User: How does a nanobody grip a site where charged side chains lie among prolines, aromatic rings and exposed backbone? The target is the glycine betaine monooxygenase reductase subunit (bmoB) of Chromohalobacter israelensis.

Target: MTQNFFNPVTTQTWTNGRHNVRCVKVIQETWDVRTFCFMADQPVLFFFKPGQFVTLELEIDGEAVMRSYTISSSPSVPYSFSITVKRLPDGRVSNWLHENLQVGSELVVHGPVGDFNVIDYPADKVLMLSGGVGVTPLMSMTRWFFDTNANVDLQFVHSARTPRDIIFHRELEHIFSRIPDFRLHIVCERGDESGEPWAGFRGYLAQAMLELMVPDYLEREIFCCGPTPYMKAVKQVLKSNGFDMSHYHEESFGATPADVRADVEELAEQAEAEMEAVDTADMLQVEFSNSGKSIRIMPEETVHAAAAKLGLHIPKACGMGICGTCKVKKLAGEVTMEHNGGITEEDEADGYILSCCSTPKSHVAIEF

Starting nanobody: EVQLVESGGRLVRTGGSLRLSCAASGRNFDYYAMSWFRQAPGKEREVVADISYDSMYVKHADFVKGRFTISRDNAKNTVYLQMNSLKPEDTAVYYCARENIELYGEYDHWGQGTQVTVSS

Predicted complex (target, then binder):
């Protein structure tokens, strides 16, 4: 295994696209919130516009699942990036991440993308409004302003249920205590149930409370993220007071972005065009029975590469036949497999191959 | 797994009233924002009203403002839509939906709908 040294002078930046990443750190933020930090297999600078998100490409119970998460880290520390995930007892993706994503875990992400960011809407005076986990894009923006010594007058109003539910509480207090033009207001619905009193604002964000905390809010560029009723209530207050809504921005992302879907479709179309342009006399078919997809490849190409061209995601770690992560079951045909101990004789007898180092000798069928 | 079941839809005359209910199964109902949507024949689904998990943030669509009221009872795991001064234009299938707490603006569970028909 070759050690990769990060060289900040020559390391390339990522661009919007599909990326393989590895979890390198897990941070427990609150009793039900974790931050997962990622790096690429090769050194990469993770520049992005603070507020942008990535879309995770997951496999949960054999099913492909796509979920978008805000990049909660700042691009001022571009050696890794982070997402912050609140666990829900009945949440499929959030529970899966908390239960399965650990240091060393690999996954695919798409991005970075998003119009909700501070780079495209520069202003001297900013108001950030967050509810619950909606703090995550605003935390990225806040870290960026702090780390770059931005000349901005920043007001941050965060709403939480109780004091123990305040995500990033200690870091927010630290940041906002260090900059005279930065002001933090935290509103909790209830006091701390652990017995410590809450000395800050209590209740719900309403127009009167906003006017008290940020009297000049109508003069600011506003970034808002929280549950839909919260954001709609904020918009109603702004509109009813004549706010120019071109200065209002909210985090609004839904299912997999259209450009991510288009990129996957474009890759599939390019693979088909390449097959049509190549003389197929020497090509061998690889079928993936569970997906119903097939492709013709040259005998020098691996089964793993064939799956990738079809948009199928066979796990791969080492790529050298050592770790066994790329193991799949061959249902038919013959391969040449050059492994370095990543598969047992028992597995080979049962029809398993290492897709990353197996090339076809005939037409093959893979259980994938 | 959470299931949402709407009820209360029926045929009513113009100017009449209905109350729709949406019962949610499972735990943690009081963690989630809820919404009512409607879909008339040949039209896209549209939001009617939204309510935060604790009822403190409520928004009604402009086309129903003053006529419809969303509410919830977290002890009964139920969200309501009180519909007054009904018009023929309100004829639609009404759906309740639960907002995804991880992906604001997305809804991870939908009911099967209840038909409301307003006759002239």
């Amino acid at each position: 295994m070759t050690q990769n040294f990060f060289n900040p002078v020559t390391t390339q930046t990522w661009t919007n696209g599909r990326h393989n990443v590895r979890c390198v750190k897990v941070i427990q933020e609150t009793w039900d919130v974790r931050t997962f930090c990622f790096m690429a297999d090769q050194p990469v600078l993770f520049f992005f516009k603070p507020g942008q998100f990535v879309t995770l490409e997951l496999e949960i119970d054999g099913e492909a699942v796509m979920r978008s998460y805000t990049i909660s880290s700042s691009p001022s520390v571009p050696y890794s990036f982070s997402i912050t995930v609140k666990r829900l007892p009945d949440g499929r993706v959030s529970n899966w991440l908390h239960e399965n994503l650990q240091v060393g875990s690999e996954l695919v992400v798409h991005g970075p993308v998003g119009d909700f960011n501070v780079i495209d809407y520069p202003a001297d005076k900013v108001l950030m409004l967050s509810g619950g986990v909606g703090v995550t894009p605003l935390m990225s923006m806040t870290r960026w302003f702090f780390d770059t010594n931005a000349n901005v007058d920043l007001q941050f109003v965060h709403s939480a249920r109780t004091p123990r539910d305040i995500i990033f509480h200690r870091e927010l207090e630290h940041i906002f205590s260090r900059i005279p033009d930065f002001r933090l207001h935290i509103v909790c619905e209830r006091g701390d149930e652990s017995g410590e009193p809450w000395a800050g604002f209590r209740g719900y964000l309403a127009q009167a409370m906003l006017e008290l905390m940020v009297p000049d809010y109508l003069e600011r560029e506003i970034f808002c993220c929280g549950p839909t009723p919260y954001m709609k209530a904020v918009k109603q207050v702004l509109k009813s007071n004549g706010f120019d809504m071109s200065h209002y921005h909210e985090e609004s992302f839904g299912a997999t972005p259209a450009d991510v879907r288009a990129d996957v479709e474009e890759l599939a179309e390019q693979a088909e065009a390449e097959m049509e342009a190549v003389d197929t006399a020497d090509m061998l078919q690889v079928e993936f029975s569970n997906s119903g997809k097939s492709i013709r490849i040259m005998p020098e190409e691996t089964v793993h590469a064939a799956a990738a061209k079809l948009g199928l995601h066979i796990p791969k770690a080492c790529g050298m036949g050592i770790c066994g992560t790329c193991k799949v079951k061959k249902l038919a045909g013959e391969v040449t497999m050059e492994h370095n101990g990543g598969i047992t004789e028992e597995d080979e007898a049962d029809g398993y191959i290492l897709s990353c180092c197996s090339t076809p000798k005939s037409h093959v069928a893979i259980e994938f | 797994e959470v299931q949402l079941v709407e009820s209360g839809g029926r045929l009513v005359r113009t100017g009449g009233s209905l109350r729709l209910s949406c019962a949610a199964s499972g735990r943690n109902f009081d963690y989630y924002a809820m919404s009512w949507f409607r879909q008339a024949p040949g039209k896209e689904r549209e939001v009617v009203a939204d309510i935060s998990y604790d009822s403190m943030y409520v928004k009604h669509a402009d086309f129903v403002k003053g006529r419809f009221t969303i509410s919830r009872d977290n002890a009964k795991n139920t969200v309501y839509l009180q519909m007054n001064s009904l018009k023929p234009e309100d004829t639609a299938v009404y759906y309740c939906a639960r907002e995804n707490i991880e992906l604001y603006g997305e809804y991870d569970h939908w009911g099967q709908g209840t038909q409301v028909t307003v006759s002239s």

Expert: It has to cover nonpolar surface while finding partners for the polar groups it buries. All structures and outcomes here are computed, so the rankings reflect predictions rather than measured binding. Each mutant is compared with the template, the best design so far. Numbering is sequential along each chain, not an antibody scheme.

User: What does Y57V do in the binder's CDR2?

Expert: Tyr57 lies against the target's Tyr204, Leu205, Pro229, Tyr230 and Ala233, and hydrogen-bonds to the Leu205 backbone. The mutant scores below the template, with no reliable placement on the target. Valine probably cannot span that patch, and it lacks the hydroxyl.

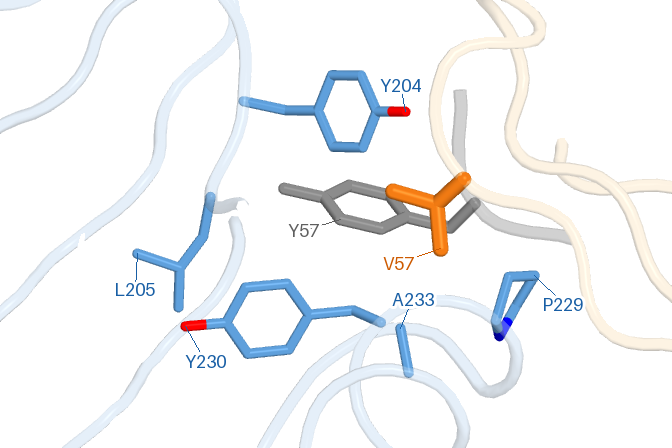
Y57V near target Tyr204, Leu205, Pro229, Tyr230 and Ala233, with the old side chain gray, the new orange and the target blue. Here and below, any dashes link polar atoms that lie close in one sampled model; some don't hold up in repeat predictions, and the text doesn't count them.

User: And N100E, in CDR3?

Expert: Asn100 has no consistent target partner. The prediction is essentially level, so the template stays. Glu100 finds no steady partner either. The binder shifts and trades contacts, perhaps evenly: its Asn28 gains a hydrogen bond to target Asp90, while its Arg98 loses a salt bridge there.

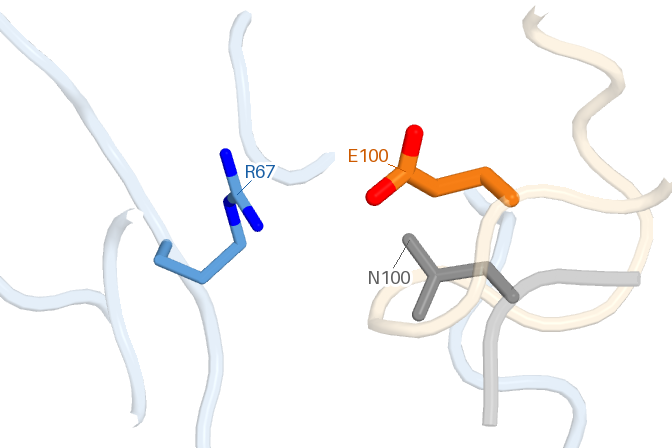
N100E with target Arg67.

User: What about N100W?

Expert: Replacing the same unengaged asparagine, this mutant comes out behind in the prediction. Its binding geometry is uncertain, though a bulky indole may be hard to accommodate here.

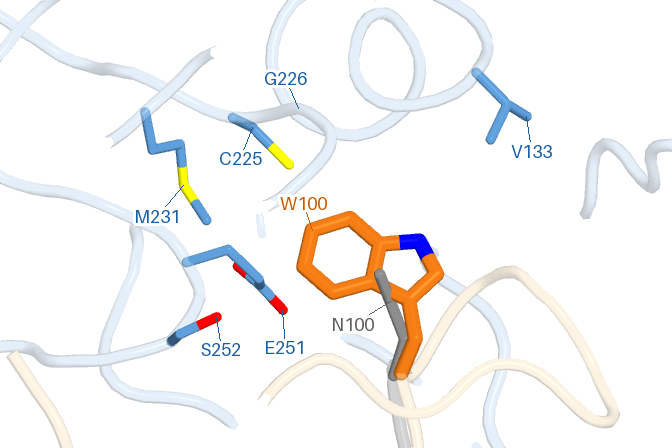
N100W, old binder overlaid, with target Val133, Cys225, Gly226, Met231, Glu251 and Ser252.

User: And N100D?

Expert: Again, Asn100 has no steady contact to give up. Predicted affinity increases greatly, and this mutant becomes the template. Asp100 forms a salt bridge with target Arg67. As the binder resettles, its Glu102 trades hydrogen bonds with target Ser94 for one to the Lys86 backbone, and its Asp54 no longer sits close to the like-charged target Glu189. Since glutamate brings no gain, the benefit seems to need negative charge on a short side chain.

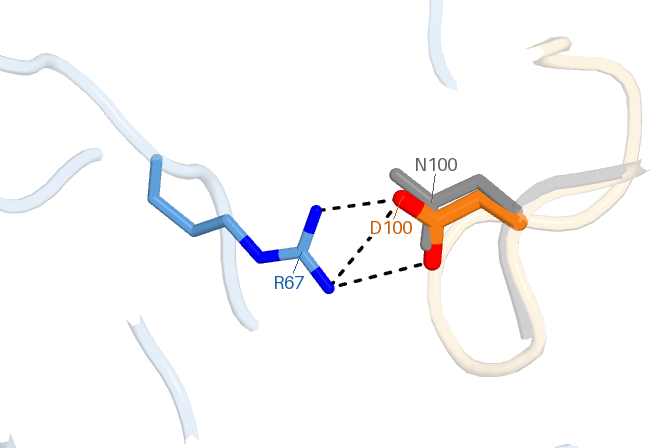
N100D, old binder overlaid, with target Arg67.

User: How does E99Y fare next door?

Expert: Binder Glu99 rests on target Pro227 and Thr228, hydrogen-bonding to the threonine's side chain and backbone. The mutant scores far below the template. No dependable complex emerges, but tyrosine presumably cannot reproduce the carboxylate's bonds.

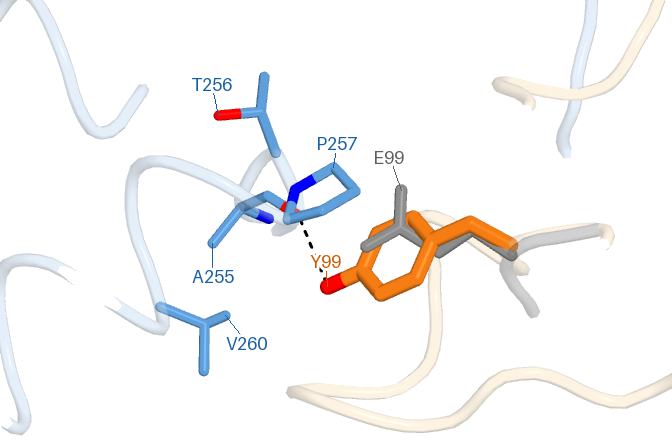
E99Y, old binder overlaid, with target Ala255, Thr256, Pro257 and Val260.

User: What happens with N28V in CDR1?

Expert: Asn28 touches Pro89 in a target loop. Predicted affinity decreases sharply. Val28 contacts Pro89 and Asp90, bonding to the latter through its backbone, while binder Arg98 loses its salt bridge to Asp90 and binder Asp54 again approaches target Glu189. Covering a carboxylate with a purely nonpolar side chain may be part of the cost.

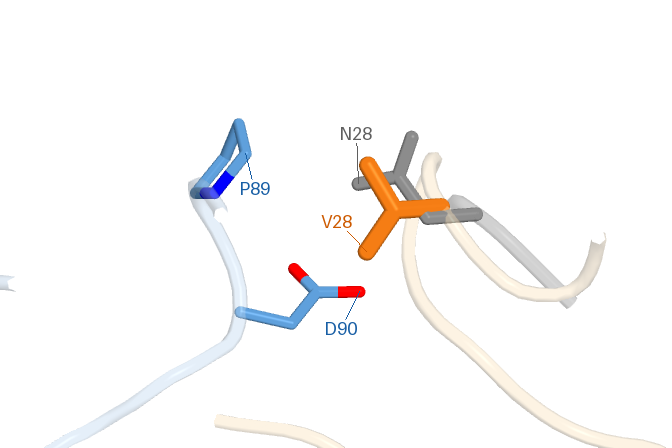
N28V with target Pro89 and Asp90.

User: And G105N in CDR3?

Expert: Gly105 only grazes target Thr228. The replacement comes out far behind in the prediction. Asn105 does nestle against Thr228 and hydrogen-bond to it, but the binder moves, and its Asp54 loses a hydrogen bond to target Tyr204, among other exchanges. Making room for a side chain may disturb the wider fit.

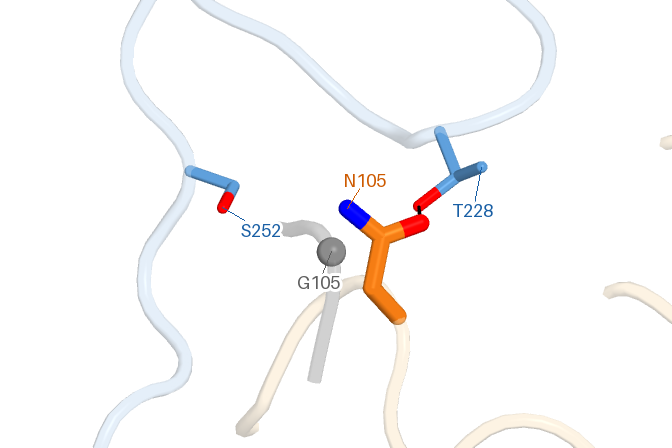
G105N with target Thr228 and Ser252.

User: What does N28T give?

Expert: The template still has Asn28 against target Pro89. This mutant scores above it and takes its place, keeping N100D. Thr28 contacts Pro89 and Asp90 and hydrogen-bonds to Asp90, while the backbone of binder Tyr31 gains a bond to target Arg161. Threonine resembles valine in shape, so its hydroxyl, a suitable partner for a carboxylate, probably makes the difference.

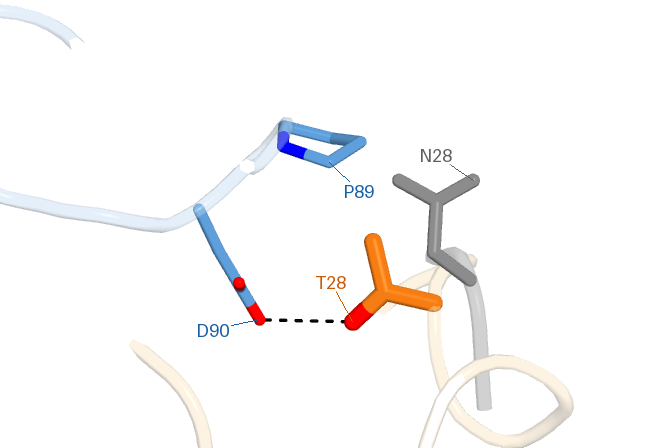
N28T with target Pro89 and Asp90.

User: How about I51Q in CDR2?

Expert: Ile51 makes only marginal contact with target Pro229. There is a large decrease in predicted affinity, and the binder cannot be placed with confidence. Target contacts do not explain this; isoleucine may support the loop from within the nanobody.

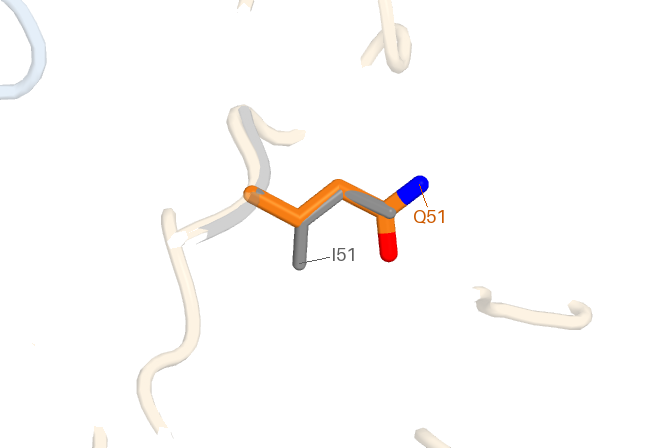
I51Q, with the old binder overlaid on the new.

User: And S52T beside it?

Expert: Binder Ser52 sits against target Pro229, near the start of a helix. The mutant falls far below the template and yields no trustworthy arrangement. Threonine keeps the hydroxyl, so its extra methyl may crowd a tight spot.

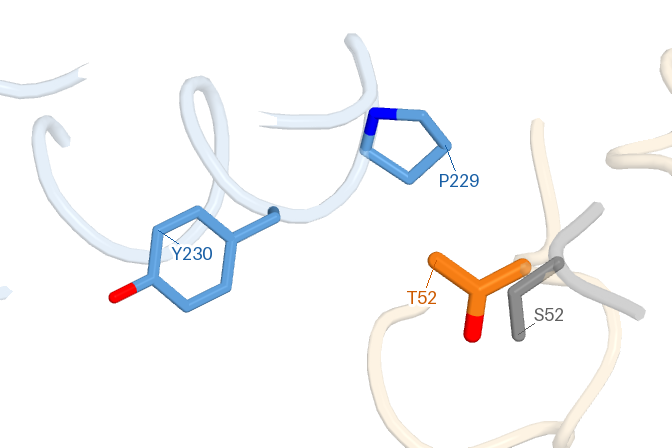
S52T with target Pro229 and Tyr230.

User: What follows from D50S?

Expert: Binder Asp50 contacts target Lys232 through a salt bridge. The prediction puts this mutant far behind. Its contacts are unresolved, but losing the charge pair is a likely cause, since serine is neutral and shorter.

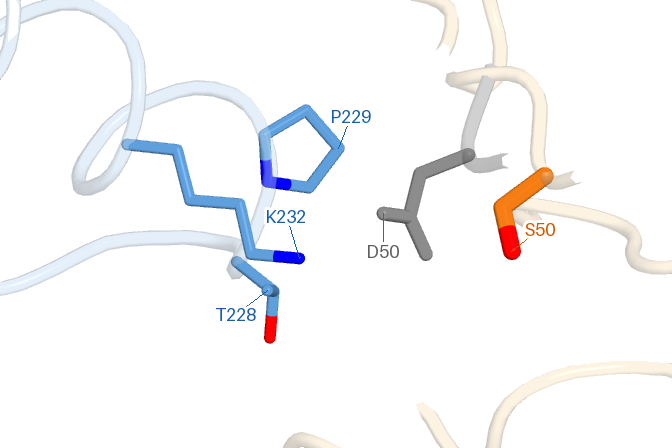
D50S with target Thr228, Pro229 and Lys232.

User: What about K59W?

Expert: Binder Lys59 lies against that same Lys232 and hydrogen-bonds to target Gln236. Predicted affinity increases, and K59W joins N28T and N100D in the template. Trp59 keeps the Lys232 contact but gives up the hydrogen bond. The indole plausibly covers the target lysine's hydrocarbon stem while removing a positive charge from beside it.

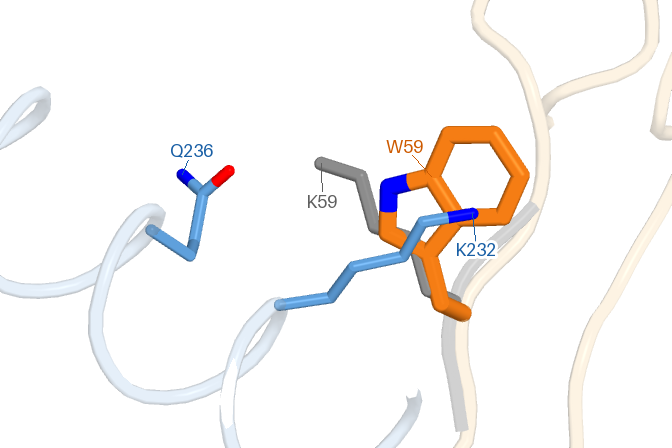
K59W with target Lys232 and Gln236.

User: How does D54V compare?

Expert: Binder Asp54 touches target Tyr204 and hydrogen-bonds to it. The mutant scores far below the template. Val54 meets target Glu189 and Tyr204, now bonding to the tyrosine through its backbone. The binder shifts, losing Thr28's packing against target Asp90 and Tyr31's bond to target Arg161. The aspartate's polar contact may help hold the whole interface in register.

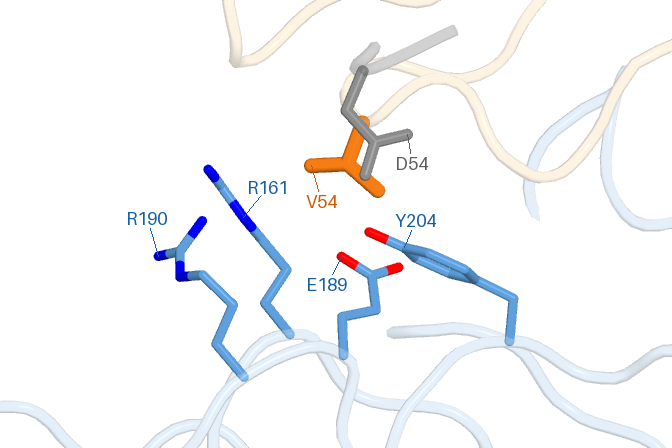
D54V with target Arg161, Glu189, Arg190 and Tyr204.

User: And I101W in CDR3?

Expert: Ile101 leans on target Leu88. The two designs score about the same, so isoleucine stays. Trp101 reaches target Lys86 and Arg161 as well as Leu88, but the added contact brings no clear advantage, perhaps because fitting the larger ring has its own cost.

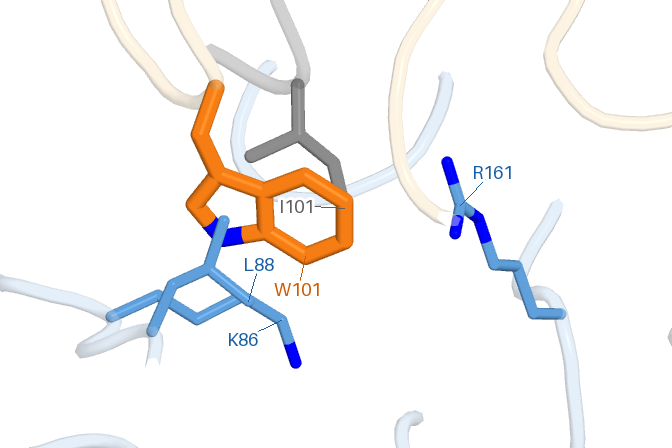
I101W with target Lys86, Leu88 and Arg161.

User: Which design ranks best overall?

Expert: The one carrying N28T, K59W and N100D. It scores far above the starting nanobody, and its interface is confidently modelled.

Its sequence: EVQLVESGGRLVRTGGSLRLSCAASGRTFDYYAMSWFRQAPGKEREVVADISYDSMYVWHADFVKGRFTISRDNAKNTVYLQMNSLKPEDTAVYYCAREDIELYGEYDHWGQGTQVTVSS

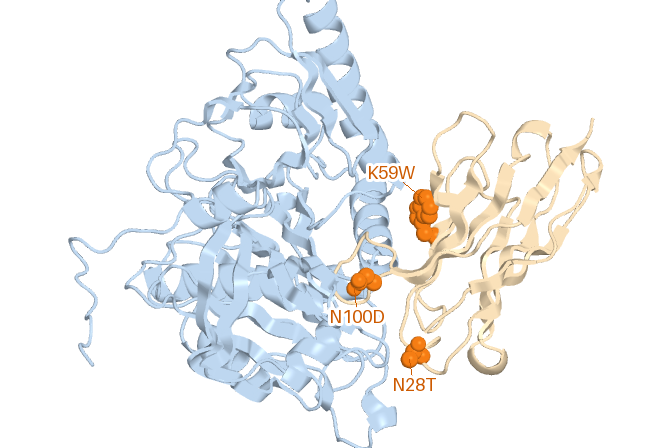
The final complex, with the target pale blue, the binder pale orange and the replaced side chains as orange spheres.

User: What does this target want from a binder?

Expert: The predictions favor precisely placed carboxylates on the binder: Asp100 for target Arg67, Asp50 for Lys232, Glu99 for Thr228 and Asp54 for Tyr204. They also favor a small hydroxyl-bearing residue at binder position 28 beside target Asp90, tyrosine at 57 across target Tyr204 and Pro229, and tryptophan at 59 against target Lys232. Binder Tyr53, Glu102, Leu103 and Tyr104 also form the modelled interface, though no replacement tests them.

The predictions favor keeping the binder's Ser52 and Gly105 small and its Ile51 nonpolar, while position 101 accepts isoleucine or tryptophan. They disfavor valine at 28, 54 or 57, large aromatics at 99 or 100, and loss of the charge at 50. Matching charge, reach and shape appears to matter more here than simply adding contacts.